# Shaping a minibinder for a lysine- and arginine-rich surface

Lysine and arginine pose a double problem for a binder: their tips are charged and favor water, while their long stems are greasy. The helical site considered here, on a bacterial ribosomal subunit interface protein, mixes many of them with tyrosines and acidic residues. All structures and outcomes below come from computation, not laboratory measurement.

Target sequence: MIIQFNTGDVTFFEEDQQYFEKRLQGITKYLGKHAGDEDSVRIEVKLSKDKHHSGDKFHGKLYMTSPHGGKFMAEADNEDIKGLADKLKKSLREQVIKFNETH

Starting 85-residue minibinder: SLLERLKKKLEKAAKKLKKDPDKEFKKAVKVYLKVGKILKDKYGFNDYDFFKEQAEKGVITANQVISYLEDAIAHVKVQIKIENQ

Predicted structure:
Amino acid sequence: MIIQFNTGDVTFFEEDQQYFEKRLQGITKYLGKHAGDEDSVRIEVKLSKDKHHSGDKFHGKLYMTSPHGGKFMAEADNEDIKGLADKLKKSLREQVIKFNETH
Amino acid sequence: SLLERLKKKLEKAAKKLKKDPDKEFKKAVKVYLKVGKILKDKYGFNDYDFFKEQAEKGVITANQVISYLEDAIAHVKVQIKIENQ
């Protein structure tokens, strides 16, 4: 699994990156055989400051592509990076499980 | 079955934690560590070690514990479907 981060003007420390990677690492087990080899699953994470002023500080978009045509997008807001990663993972997990049930 | 009992424990802990985070935080962490260890050892649950590390550092919040419990519940549901096939 390859993860790319596009952090823009968001301060994104190595610890934040490690947290994201560790939380997302388990998603490949929900793909099962659809995961392919290590390089077959690709994730892009785009971070920005929340411009809508909802009280959340960070906005995140996550795009994942998998072998056999899986394409997934998750979007969330949160006041810190760890919580953002957790929200994005939850949404992504729900979509991947549903994908496997229908394909 | 074992998986159904584990699921009920996780769901109860998540529900209580959502209702009263301050009161239920330590209990929810203990439930996760007990059930998550079983899920790691018997059902291939990879999230347990990372949760344990974060909890030991004292850097985990009630909202994060809820997220980890929900991940564990999702894992158990998948395993129940596998056992029923």

Each trial changes the binder and is compared with the reference, the best design so far.

## Helix 3 and the later turns of helix 4

Trial 1. Binder F50, in helix 3, rests against target Y19, K22 and R23. Might F50S be expected to bind more poorly?

Result: Yes, poorer binding is expected. Modelling cannot place this variant reliably, but serine probably offers too little surface to replace the ring.

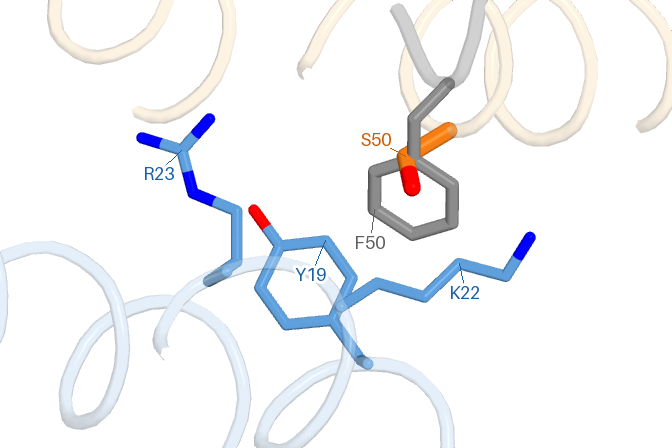
F50S beside target Y19, K22 and R23, with the old side chain gray, the new one orange and target residues blue. Here and below, any dashes link polar atoms that lie close in one sampled model; the description keeps to bonds found in a majority of the models.

Trial 2. Binder H75, in helix 4, only grazes target K29 and Y30. Is it correct that H75G outperforms the reference?

Result: Correct; it is predicted to bind better and becomes the reference. Glycine just brushes target Y30, while binder F45 gains contact with target K29 and binder F50 leaves target R23. Removing the histidine may relieve crowding.

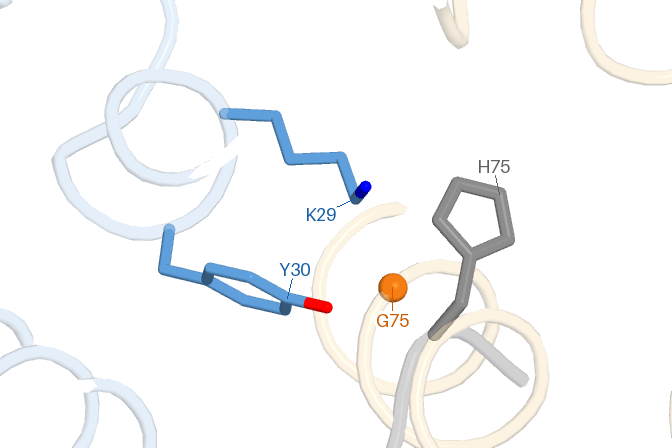
H75G with target K29 and Y30.

Trial 3. Binder V78 lies against target Y30 and I97. How would you characterise the outcome of V78W?

Result: Greatly improved predicted binding, and the change is kept. Tryptophan retains both partners and adds target K29, which also gains a backbone hydrogen bond with binder Y43. The broad indole probably covers more of this nonpolar patch, including the lysine's stem.

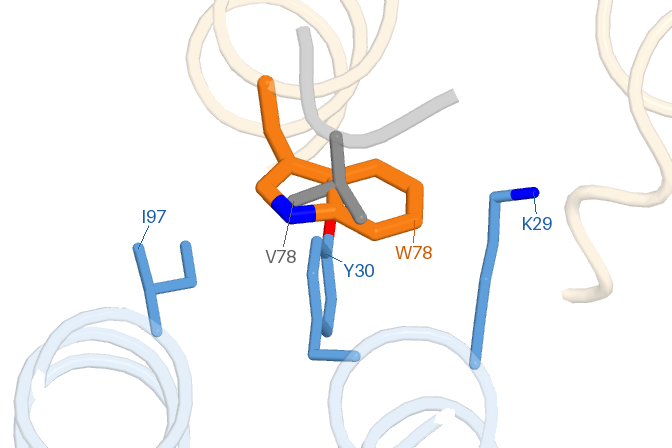
V78W with target K29, Y30 and I97.

## Around the target's arginines

Trial 4. Binder Y68, in helix 4, leans on target R23. Verdict on Y68F?

Result: Beneficial in the prediction, so it is carried forward. The ring stays on target R23; a backbone hydrogen bond appears between binder G75 and target Y30, and that of binder Y43 disappears. The hydroxyl may have been costly to shield from water.

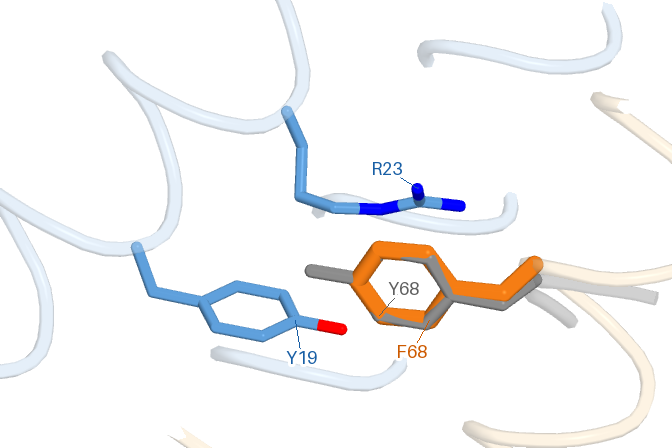
Y68F with target Y19 and R23.

Trial 5. Binder F68 now covers target R23. Could you say whether the binder attaches better after F68I?

Result: No, it is predicted to attach far less well. Isoleucine scarcely reaches the arginine, suggesting that a short, branched group cannot replace a flat ring.

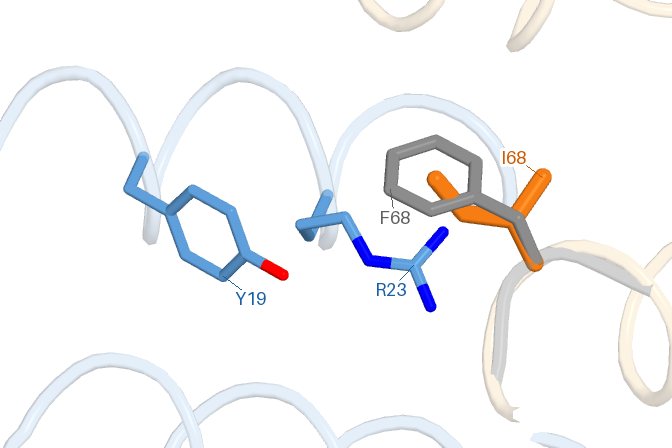
F68I with target Y19 and R23.

Trial 6. Binder A74, in helix 4, sits against target R93. True or false: does A74Y strengthen binding?

Result: False; predicted binding gets much weaker. Tyrosine meets the same arginine, so the contacts do not explain the loss. Its rigid ring may be hard to accommodate.

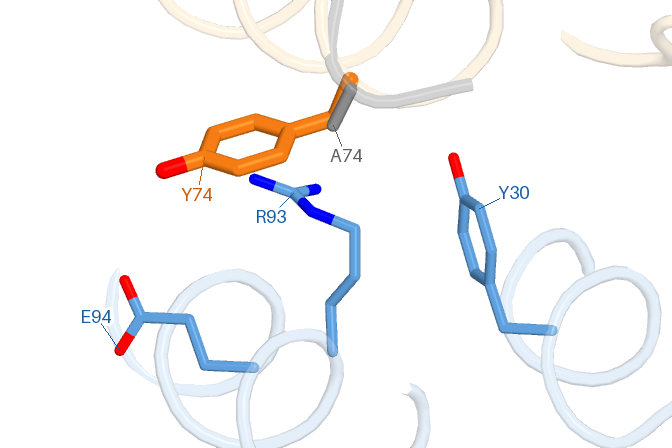
A74Y with target Y30, R93 and E94.

Trial 7. F68A trims the binder's ring on target R23 to a methyl group. Might this variant bind more poorly?

Result: Yes, much poorer binding is expected. Alanine hardly contacts the arginine and probably leaves a gap.

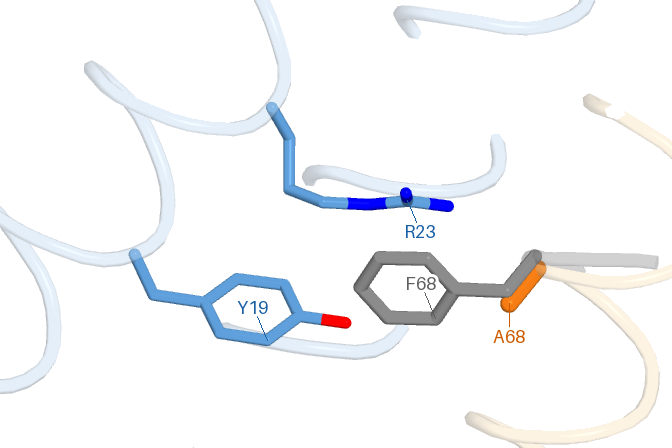
F68A with target Y19 and R23.

Trial 8. Binder F45, in a loop, touches target K29, while binder F68 touches target R23. Is it correct that F45Y+F68D outperforms the reference?

Result: Incorrect; it is predicted to underperform badly. Binder Y45 keeps its partner, and D68 forms a salt bridge with target R23, but binder S67 and D71 lose their bonds to that arginine. New salt bridges to target K29 and K90 apparently cannot compensate. The aspartate may disrupt an existing network, though neither change is tested alone.

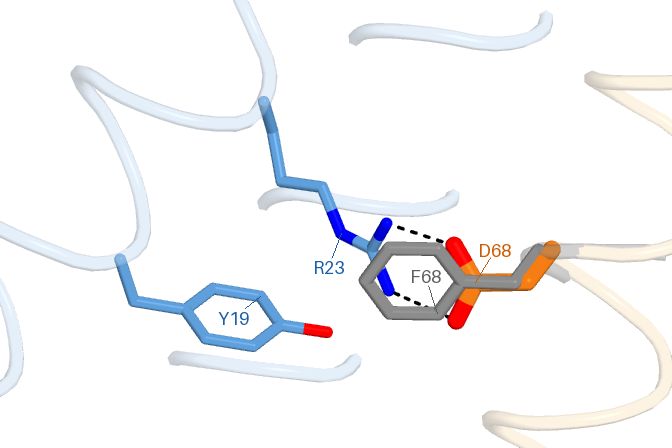
F68D with target Y19 and R23.

Trial 9. Binder F50 spans target Y19, K22 and R23 in the current reference. How would you characterise F50D?

Result: Severely impaired predicted binding. Aspartate retains only target K22, although polar contacts form elsewhere. As with serine, the likely cost is lost nonpolar packing, which a complementary charge does not repay.

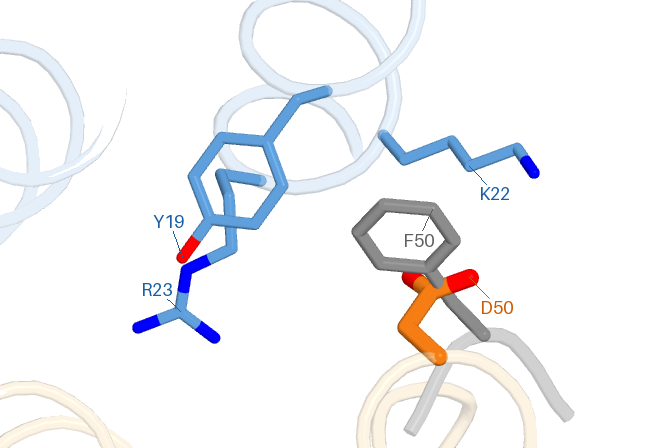
F50D with target Y19, K22 and R23.

Trial 10. Binder A74 presents a methyl group to target R93. Verdict on A74E?

Result: Neutral in the prediction, so alanine stays. Glutamate lies against the arginine without forming a salt bridge. Its flexibility may let it fit where tyrosine fares poorly.

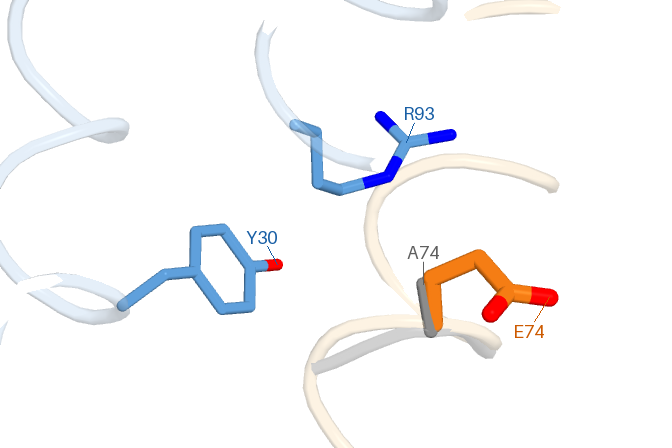
A74E with target Y30 and R93.

Trial 11. Binder F68 contacts target R23, and binder W78 contacts target K29 and Y30. Does the binder attach better after F68Y+W78F?

Result: No, it is expected to attach less well. Tyrosine keeps target R23, but binder F50 loses it, and the smaller ring at 78 holds only target Y30. Both the restored hydroxyl and the reduced coverage may contribute.

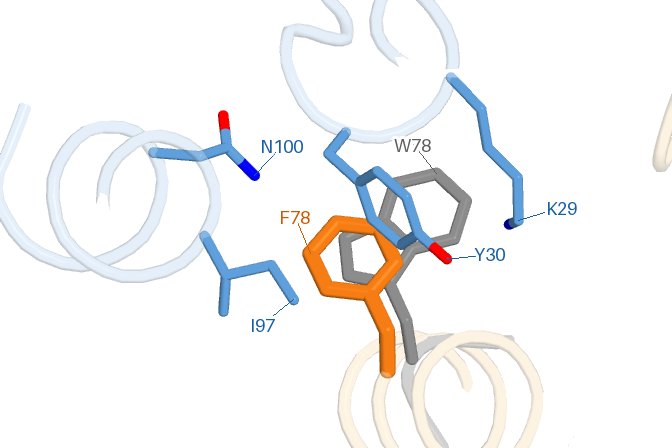
W78F with target K29, Y30, I97 and N100.

Trial 12. Binder F68 offers target R23 an aromatic surface. True or false: does the aliphatic replacement F68L strengthen binding?

Result: False; computed binding gets much weaker. Leucine still meets the arginine, and binder Q64 gains a hydrogen bond to target Y19, so the contacts alone give no explanation. A ring may matter because its face can attract arginine's flat, charged group.

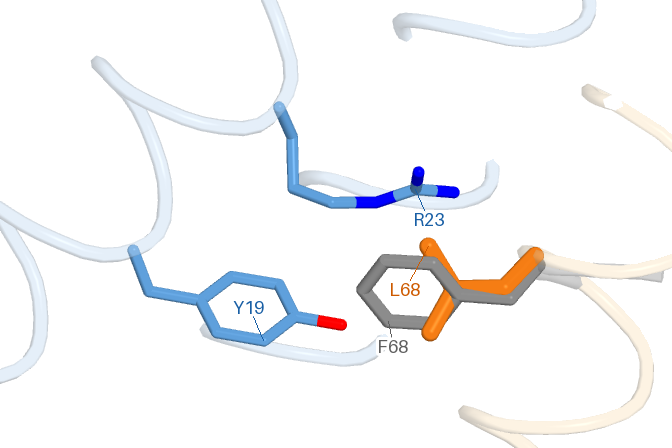
F68L with target Y19 and R23.

Trial 13. Binder D71, in helix 4, forms salt bridges with target R23, K89 and R93. Might D71S bind more poorly?

Result: Yes, far poorer binding is expected. No dependable bound arrangement emerges. Neutral serine presumably cannot hold this cluster of positive charges as a carboxylate does.

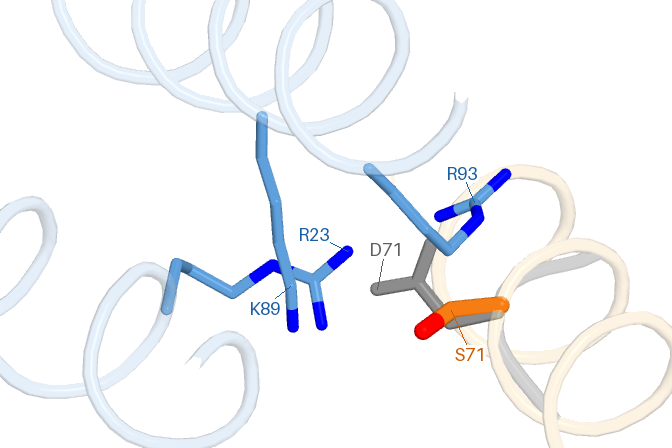
D71S laid onto the earlier design's pose, with target R23, K89 and R93.

## The patch around target Y19

Trial 14. Early in helix 4, binder Q64 touches target Y19, while binder S67 hydrogen-bonds to target R23 and touches target D86. Is it correct that Q64N+S67A outperforms the reference?

Result: Correct; predicted binding improves, and both changes enter the reference. Asparagine hydrogen-bonds to target Y19 and D86, while alanine stays against D86 and gives up the arginine bond. The shorter amide may be better positioned, but the two contributions cannot be separated.

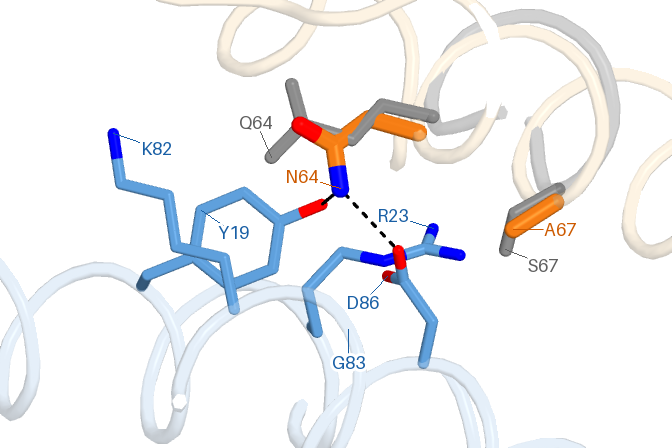
Q64N+S67A with target Y19, R23, K82, G83 and D86.

Trial 15. Binder N64 now hydrogen-bonds to target Y19 and D86. How would you characterise N64W?

Result: Strongly impaired binding is predicted. Tryptophan rests on target Y19 and K82 but makes neither hydrogen bond, and its bulk seems a poor substitute.

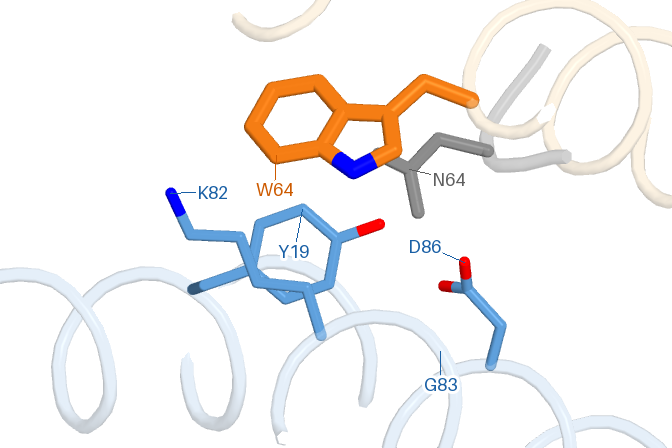
N64W with target Y19, K82, G83 and D86.

Trial 16. Binder F50 now lies across target Q18, Y19, K22 and R23. Verdict on F50M?

Result: Neutral as modelled, so phenylalanine remains. Methionine holds target Y19 and K22, while binder F68 and W78 pick up contacts. Unlike serine or aspartate, it probably preserves enough nonpolar surface.

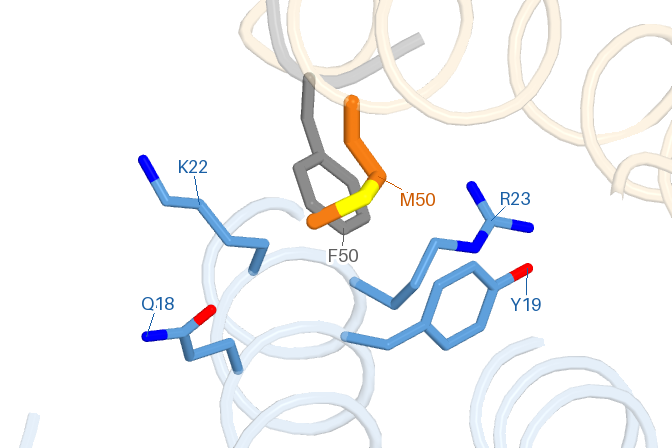
F50M with target Q18, Y19, K22 and R23.

## The binder's loop and the length of helix 4

Trial 17. Binder G44, in the loop, only skims target K29. Could you say whether G44Y makes the binder attach better?

Result: No, predicted attachment is about as before, and glycine stays. Tyrosine finds no consistent partner on the target, which probably explains the lack of effect.

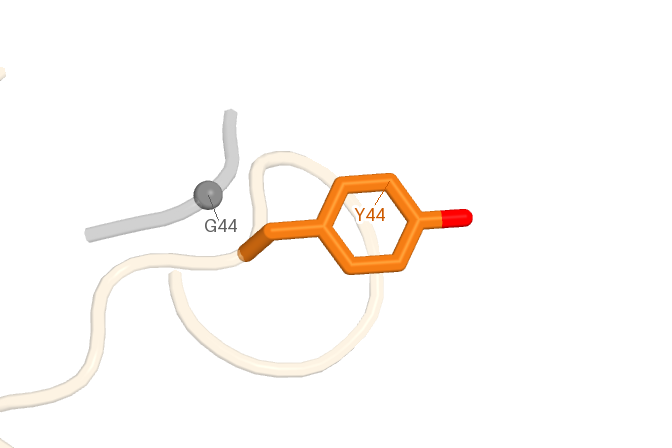
G44Y, with no target residue near enough to be drawn.

Trial 18. The amide of binder N64 links target Y19 and D86. True or false: does N64L, a nonpolar replacement of similar size, strengthen binding?

Result: False; modelled binding weakens sharply. Like tryptophan, leucine touches target Y19 and K82 without either hydrogen bond. Together, these trials point to lost polar pairing more than to size.

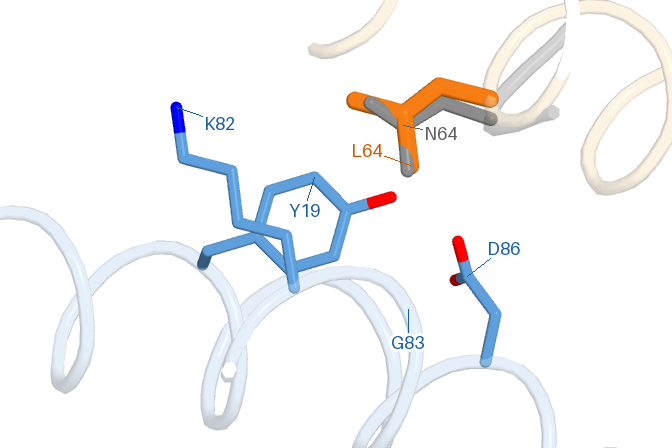
N64L with target Y19, K82, G83 and D86.

Trial 19. Binder F68 sits on target R23, and binder G75 makes a backbone hydrogen bond with target Y30. Might F68Y+G75L bind more poorly?

Result: Yes, much poorer binding is expected. Both interactions persist, and leucine adds packing against target K29 and Y30. Tyrosine at 68 carries a smaller penalty in earlier comparisons, so crowding at 75 plausibly contributes, though G75L is not tested alone.

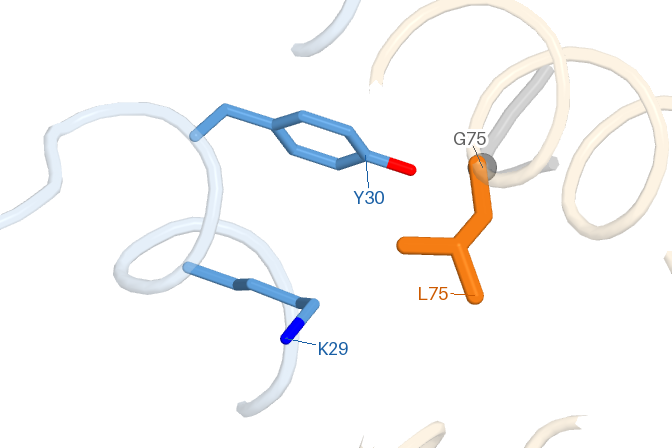
G75L with target K29 and Y30.

## The whole interface

The best design comes from trial 14. It carries Q64N+S67A+Y68F+H75G+V78W and is predicted to bind far better than the start.

Final sequence: SLLERLKKKLEKAAKKLKKDPDKEFKKAVKVYLKVGKILKDKYGFNDYDFFKEQAEKGVITANNVIAFLEDAIAGVKWQIKIENQ

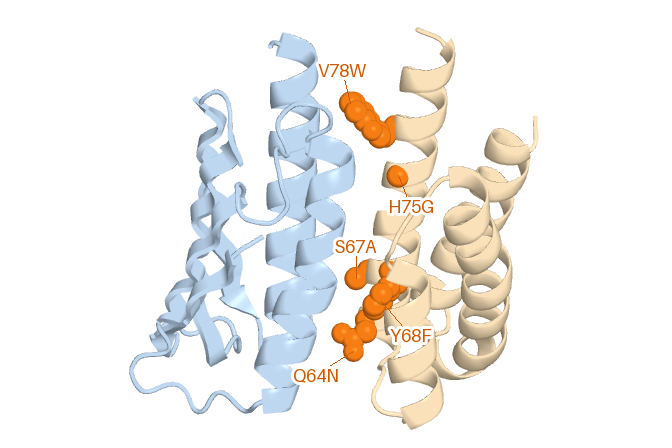
The final complex, with the target pale blue, the binder pale orange and side chains that differ from the start as orange spheres.

What does this target want from a binder? The predictions favor an acidic center flanked by broad nonpolar side chains. Binder D71 pairs with target R23, K89 and R93. Around it, the preferred binder residues are phenylalanine at 68 against target R23, tryptophan at 78 over target Y30 and I97, and phenylalanine or methionine at 50 against target Y19 and K22.

They also favor glycine at binder position 75, and asparagine at 64, accompanied by alanine at 67, to hydrogen-bond with target Y19 and D86. Binder K81 forms a salt bridge with target E101, though no trial tests its value.

The predictions argue against removing the binder's charge at 71, losing the ring at 68, or placing small polar residues at 50, hydrophobic ones at 64, tyrosine at 74 and, probably, bulk at 75. Despite the site's many positive charges, none of the variants with an added acid is predicted to bind better.